Student: The target is a bacterial integron gene cassette protein, with this sequence: MKSELVDCTPIQAVETLFSVINFFVTGTVVQHATVRDKLRTGGWFAFWRKDPNSGSAVPIVGFAVGMVSAERFLKYMRFANEKAARLGSRPGDISSWQSRDVSDRDRMNHKTGGAIRCGDGLIFSFSGFSEHEDEAICLFIAQWYDFIDMGALNSILAASNNKMFERYQRESMQSFFP

The starting minibinder is: MKVTIKIKDNEFFVKAEDDGYVAMIAKLEEPLTKEDEKLLAKDVVETLSPQLTDEQKKQILKDFGVEV

Structure prediction before any mutation:
Amino acid sequence: MKSELVDCTPIQAVETLFSVINFFVTGTVVQHATVRDKLRTGGWFAFWRKDPNSGSAVPIVGFAVGMVSAERFLKYMRFANEKAARLGSRPGDISSWQSRDVSDRDRMNHKTGGAIRCGDGLIFSFSGFSEHEDEAICLFIAQWYDFIDMGALNSILAASNNKMFERYQRESMQSFFP
Amino acid sequence: MKVTIKIKDNEFFVKAEDDGYVAMIAKLEEPLTKEDEKLLAKDVVETLSPQLTDEQKKQILKDFGVEV
């Protein structure tokens, strides 16, 4: 399981990740998000991995999940890739929240949470919902596939004071185990 | 690295080859406008920047009508 994402091709990564992420997002995350904003119906997932030759994080695959308009898509893809790249450039960080900076007057230049460092040089990143929701999606998927231990997971939650992950865990149990 | 960007209707596919394989895939609710295609090309170049030469960046942007 874990080794399949460490060495996989992009197609294998899509085959492994898409259906679970899409199911979780459309079944659990959208239900919460659309109460606040009916236009939040999907997002962009990005998977980056440490390149063993250069040691730098590089993009491997990205894909849209849920329902994404063309107008919002470019923002989601841009933010998801920026979060992943920024986290990858900071080897001491475990999430993009740790380099968060939303002081810029232009919101398109904000540096937001929503990317996490998994084990074995993997980085998961999401954009489409709030920073806490984006981060919680990544944590849920990382935990589902056993790419993150509880110590690292708890450290990420504490760093951002993320309350959405616990909510998603409780409610996804109802969806996955009716 | 060889970068291919294909856009048809509401779908797009980005593939980058040679030193690795990268894929970016979407099916959207509606087609991209021509201006959106230019922004997509800029975002792809930025995302892949460490892996692209300056000449490759310029060619990708030029193919999408972005001034360089």

Tutor: All the structures and outcomes here are computed predictions, and none has been confirmed by experiment.

Student: What happens in the first step, with D43L/Q51Y in the binder's helix?

Tutor: Predicted affinity increases, and this design becomes the current lead. Binder D43 touches target M77, while L43 reaches R78 as well. Leucine plausibly suits the methionine and the hydrocarbon stretch of the arginine. Binder Y51 keeps the glutamine's contact with target V58, adds packing against P59 and hydrogen-bonds to its backbone. Either mutation could account for the gain.

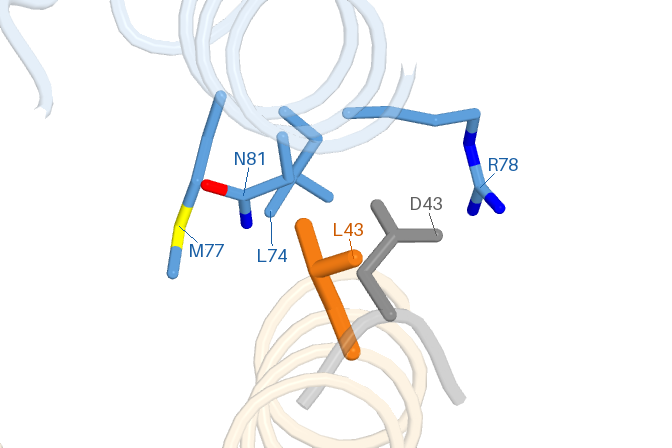
D43L beside target L74, M77, R78 and N81, with the old side chain gray, the new one orange and the target's residues blue. Each close-up shows one of several predicted models, with close polar atoms joined by dashes; only those that persist from model to model count as bonds in the text.

Student: What about A26S/L32I/L43E?

Tutor: It ranks far worse. In the binder's third strand, S26 loses the alanine's contact with target F73, and in the following loop I32 touches F73 instead of A70. Binder E43 still meets target M77 and R78, but brings charge beside the methionine. Binder A23 also loses its backbone hydrogen bonds to target I60 and G62, which suggests that the pairing of binder and target strands is disturbed.

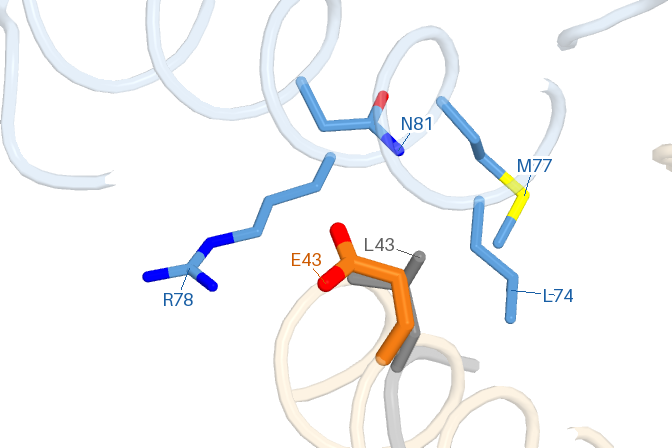
L43E with target L74, M77, R78 and N81.

Student: How does A26V/E29F fare?

Tutor: By the model, it is much less likely to bind. In the lead, binder A26 rests against target F73, while E29 in the loop lies along M67, V68 and S69, hydrogen-bonding to the backbone of V68 and S69. The variant cannot be placed reliably on the target, so there are no new contacts to interpret.

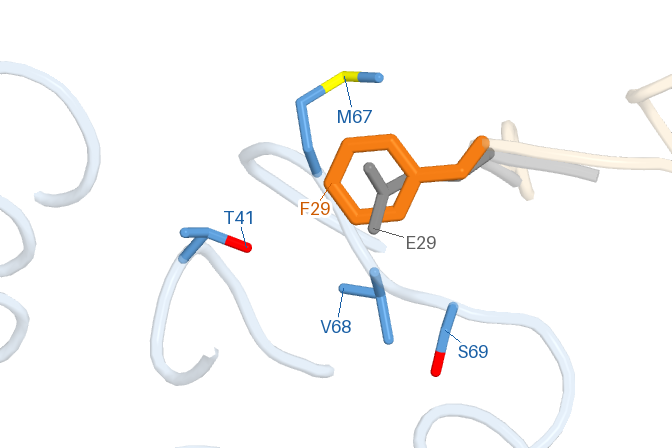
E29F with target T41, M67, V68 and S69.

Student: And Y21M/L32V?

Tutor: The pair is predicted to be very harmful. These binder loop positions lie on either side of the third strand, with Y21 against target T9 and P10, and L32 against A70. Both replacements are smaller, but the predicted arrangement is too uncertain to show which matters.

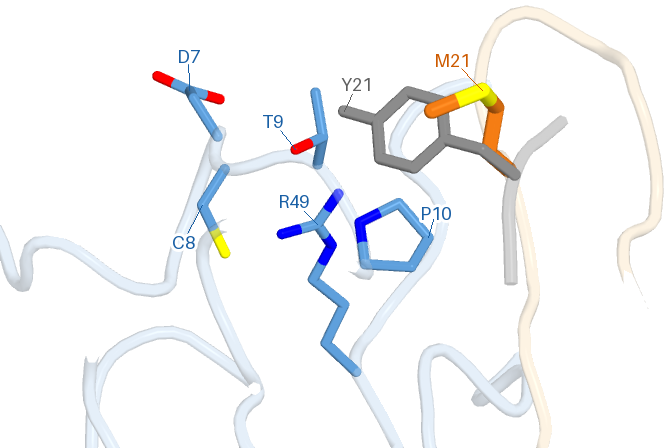
Y21M with target D7, C8, T9, P10 and R49.

Student: What does A26V/E29D do?

Tutor: Predicted affinity decreases sharply, again without a trustworthy placement. Aspartate keeps the charge of binder E29 but shortens its reach along target M67 to S69. Since A26V is shared with A26V/E29F, I suspect that a branched side chain crowds target F73, though valine is never tested alone.

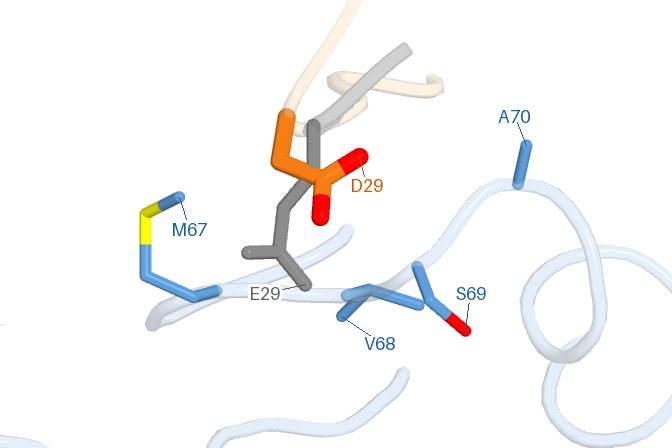
E29D with target M67, V68, S69 and A70.

Student: What comes of L43V/T47I in the helix?

Tutor: That ranks worse than the current lead. Binder V43 keeps the contacts with target M77 and R78. Binder I47 touches target P59, M77 and N81, but lacks the threonine hydroxyl, and the hydrogen bond to N81 disappears. Losing that bond may contribute, as may placing these β-branched residues in a helix.

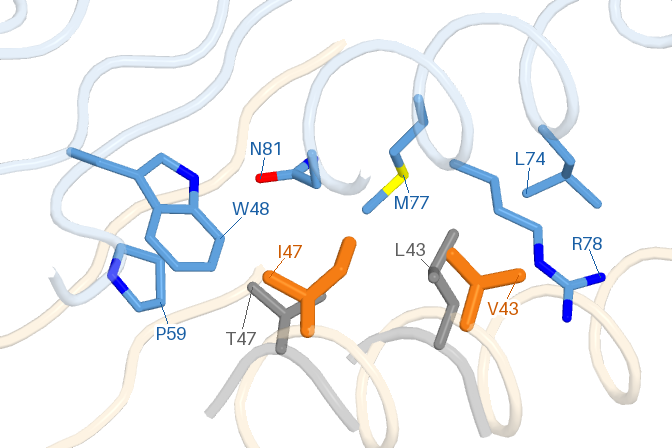
T47I and L43V with target W48, P59, L74, M77, R78 and N81.

Student: Where does M24F/L28A land?

Tutor: It ranks far worse. In the lead, binder M24 leans from the third strand onto target W44, and L28 in the loop nestles among V68, A70 and F73. A rigid ring at 24 might fit poorly, and alanine at 28 would cover little of that hydrophobic patch. With no dependable model of the complex, both remain guesses.

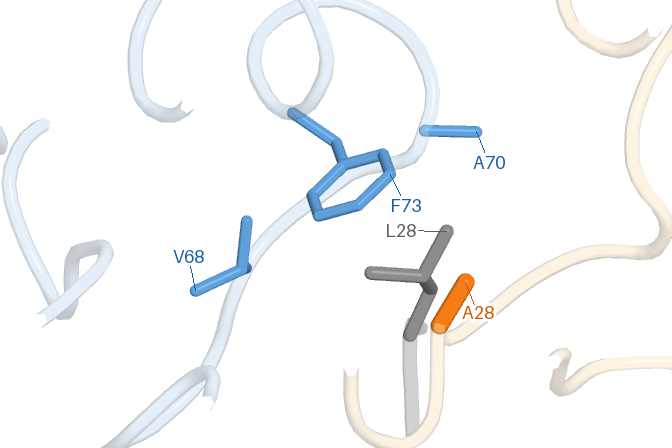
L28A, overlaid on the lead's pose, with target V68, A70 and F73.

Student: How about L28F/L43E?

Tutor: This design is much less likely to bind, by the model. Binder F28 keeps target A70 and F73 but loses V68, and nearby E30 stops packing against target S69 and A70. Binder E43 still touches target M77 and R78. Both designs with L43E fare badly, which hints that glutamate suits this spot less than leucine, although other mutations accompany it each time.

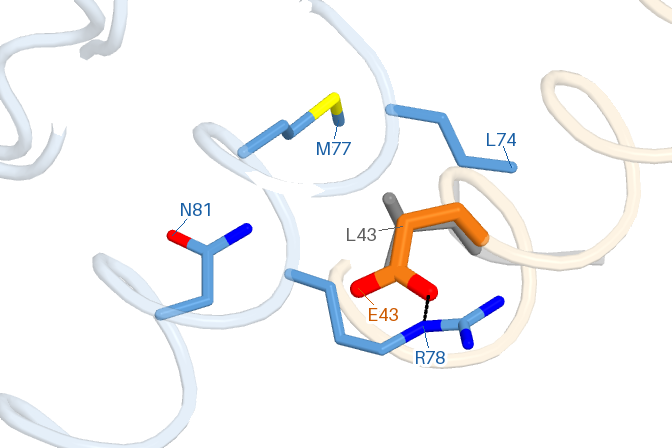
L43E with target L74, M77, R78 and N81.

Student: What is the result of A26W/D36I/Y51R?

Tutor: It is predicted to be strongly harmful, and the model finds no convincing way to dock it. The mutations affect binder A26 against target F73, D36 against L74, and Y51 against V58 and P59. Tryptophan may be too large for the alanine's space, but removing the tyrosine could matter too.

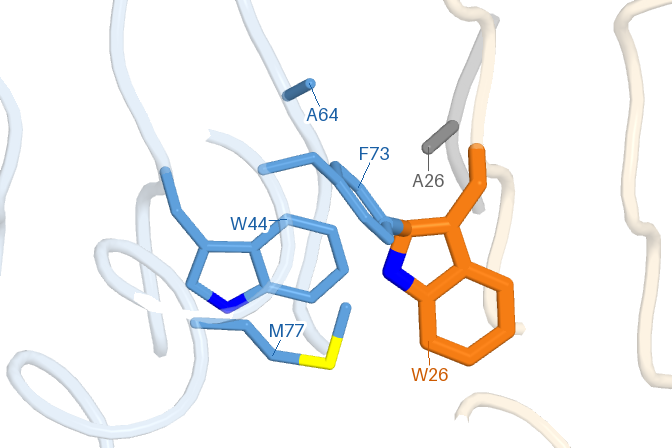
A26W with target W44, A64, F73 and M77.

Student: What about I25V/L39E?

Tutor: The pair is predicted to be helpful, and it joins D43L/Q51Y in the current lead. Binder V25 gives up the isoleucine's contact with target V14 but keeps the backbone hydrogen bonds to G62 and A64. In the helix, binder L39 rests on target L74, whereas E39 only grazes L74 and R78. Binder M24 gains a contact with target M77. Glutamate may benefit from the nearby arginine's positive charge, but these contacts do not clearly explain the improvement.

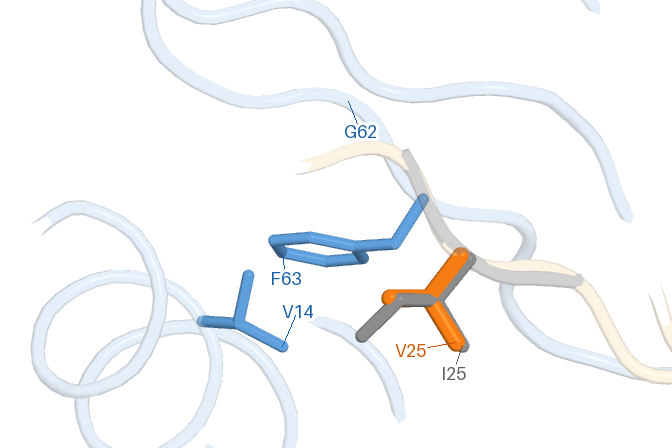
I25V with target V14, G62 and F63.

Student: How does F12P/A23G/D36S turn out?

Tutor: Predicted affinity decreases greatly. Binder A23 touches target P10 and I11 and hydrogen-bonds through its backbone to I60 and G62, whereas G23 merely brushes G62. Binder P12, in the second strand, still meets target F73, while S36 has little contact with L74. Glycine is flexible and proline lacks a backbone NH, so both could destabilize the binder strands that face the target.

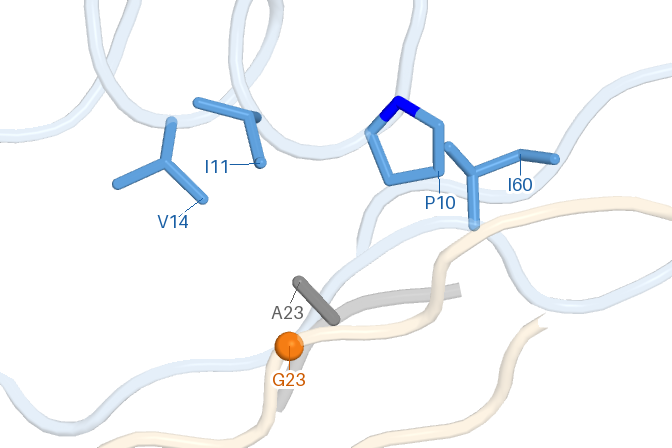
A23G with target P10, I11, V14 and I60.

Student: And L28M/L43D?

Tutor: It ranks worse. Binder M28 retains target A70 and F73 but loses V68. Binder D43 trades the leucine's packing on target M77 and R78 for a salt bridge to R78, and E39 forms one with that arginine too. Binder M24 also loses target M77. The charge pairs apparently fail to make up for the lost hydrophobic contact.

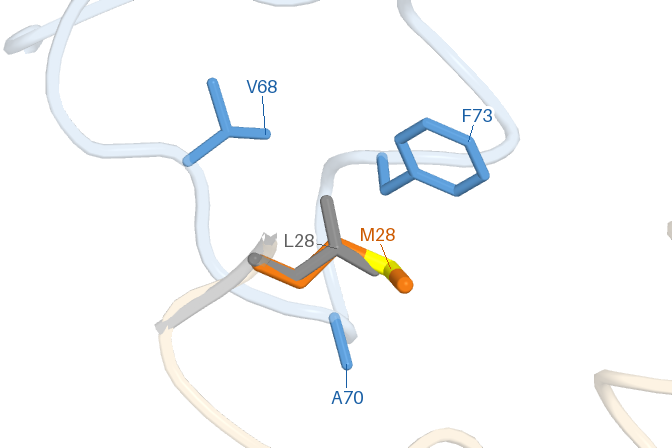
L28M with target V68, A70 and F73.

Student: What happens with V25I/L28V/V44F?

Tutor: By the model, binding becomes much less likely. Binder I25 regains target V14, and F44 in the helix settles against M77, which the valine hardly reaches. Binder V28, however, keeps only target F73, losing V68 and A70. Valine may be too short there, or the added ring at 44 may strain the binder's fold. New contacts alone do not make a better design.

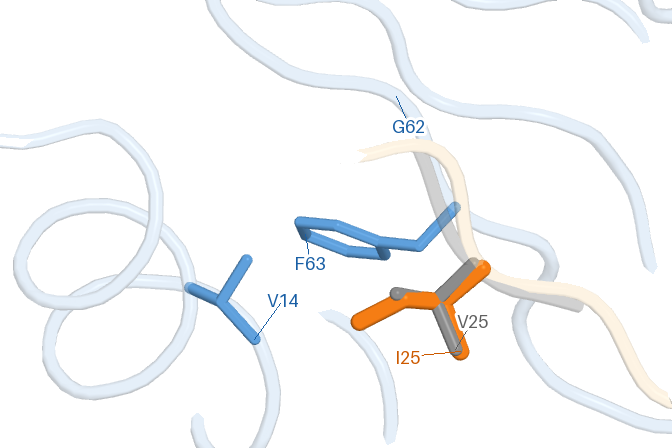
V25I with target V14, G62 and F63.

Student: How does L40W/T47M compare?

Tutor: Predicted affinity decreases. Binder W40 touches the same target residues as the leucine, F73, L74 and M77, despite its extra bulk. Binder M47 lies against target P59 and N81 but loses the hydrogen bond to N81. T47I loses it too, so the threonine hydroxyl looks useful, though neither step isolates it.

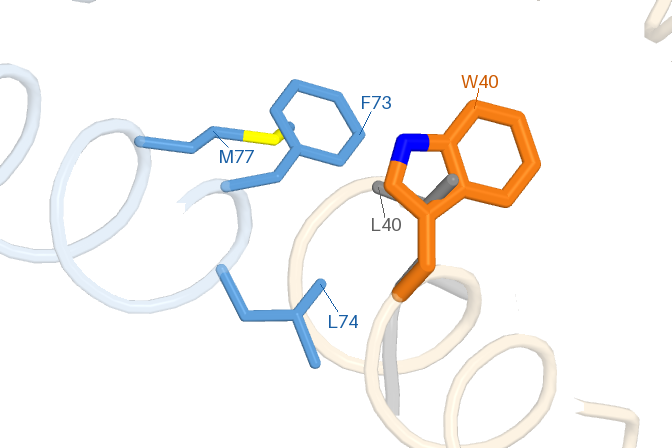
L40W with target F73, L74 and M77.

Student: What does Y21G/E30D/P50K bring?

Tutor: It ranks better, and all three mutations carry into the current lead. Binder G21 gives up the tyrosine's packing on target T9 and P10. Binder D30, in the loop, keeps the hydrogen bond to the backbone of target A70 but no longer packs against S69 and A70. Binder K50 touches target V58, as the proline does. Elsewhere, binder F12 gains target W44, and E39 and L43 gain L74, while D36 loses it. Replacing proline may regularize the helix, and glycine may ease a turn, but the contacts cannot settle the cause.

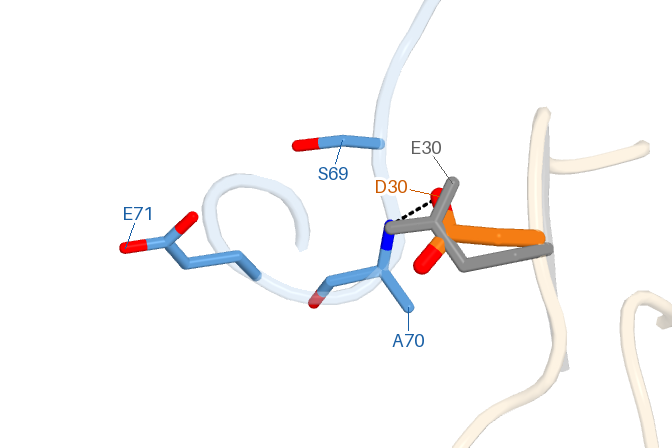
E30D with target S69, A70 and E71.

Student: What about L28F/E29I?

Tutor: The pair is predicted to be harmless, ranking about the same, and the lead stays unchanged. Binder F28 again touches target A70 and F73 without V68. Binder I29 keeps target M67 and V68, including the backbone hydrogen bond to V68, and adds S69. In this setting, then, position 29 needs no charge and position 28 accepts a ring. That adds suspicion to L43E in L28F/L43E, although the surrounding sequence differs.

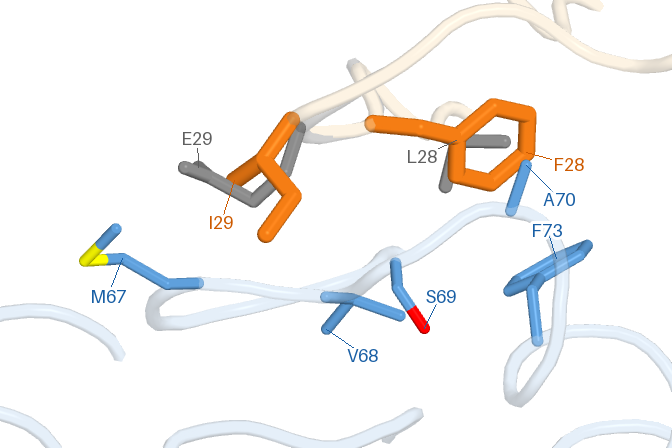
E29I and L28F with target M67, V68, S69, A70 and F73.

Student: How does F12S/G20I/L48M do?

Tutor: It ranks far worse. Binder F12 sits against target W44, F73 and M77, whereas S12 makes no consistent contact. Binder positions 20, in a loop, and 48, in the helix, only skim target P10 and P59 respectively, before and after. Losing the ring from that hydrophobic cluster is the likeliest cause, though replacing glycine could also strain the loop.

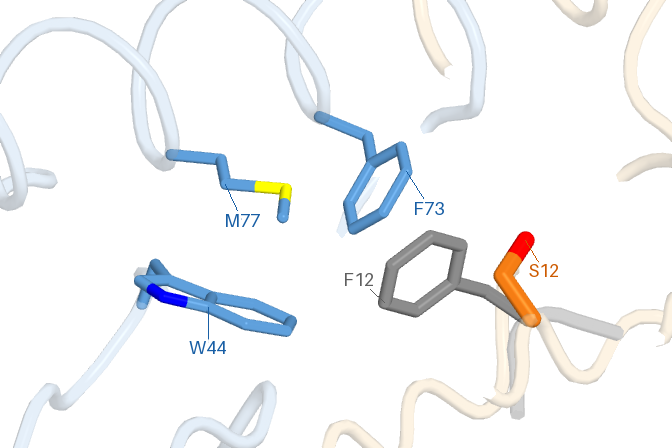
F12S with target W44, F73 and M77.

Student: And F12K/G21D/A26P?

Tutor: The combination is predicted to be very harmful, and its position on the target is unresolved. Binder K12 puts a charge where phenylalanine meets target W44, F73 and M77. Binder D21 replaces a glycine with little target contact, and P26 puts proline into the strand beside target F73. Any of them could contribute.

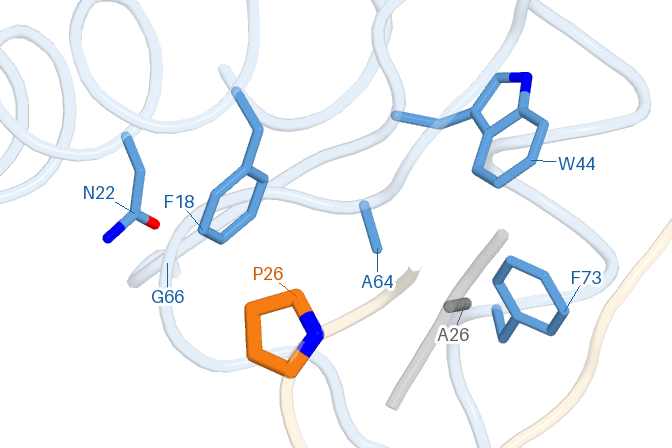
A26P, overlaid on the lead's pose, with target F18, N22, W44, A64, G66 and F73.

Student: Which design is best overall?

Tutor: The one carrying Y21G/I25V/E30D/L39E/D43L/P50K/Q51Y. It ranks far better than the start, and its predicted interface is confident. Its sequence is: MKVTIKIKDNEFFVKAEDDGGVAMVAKLEDPLTKEDEKELAKLVVETLSKYLTDEQKKQILKDFGVEV

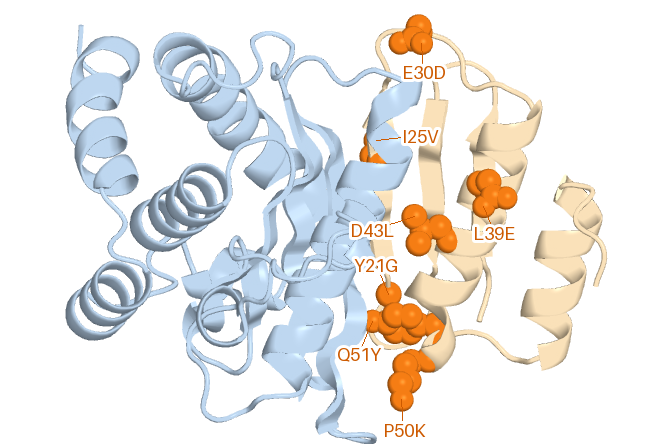
The final complex, with the target pale blue, the binder pale orange and the side chains that differ from the start as orange spheres.

Student: What does this target want from a binder?

Tutor: The predictions favor a strand that pairs with the target's backbone, through binder A23 to target I60 and G62, and binder V25 to A64 and G62. The following loop adds hydrogen bonds from binder E29 to target V68 and from D30 to A70.

They also favor hydrophobic cover for target W44, F73, L74 and M77, supplied by binder F12, M24, a small A26, L40 and L43. Position 28 suits leucine, or phenylalanine alongside I29, against target A70 and F73. Farther along the helix, the favored residues combine packing with a hydrogen bond: binder T47 at target P59 and N81, and Y51 at V58 and P59.

The predictions disfavor designs that remove the ring at 12, put glycine at 23, enlarge 26, shrink 28, place an acid at 43 or drop the hydroxyl at 47. Because every step combines mutations, each of these preferences remains an inference.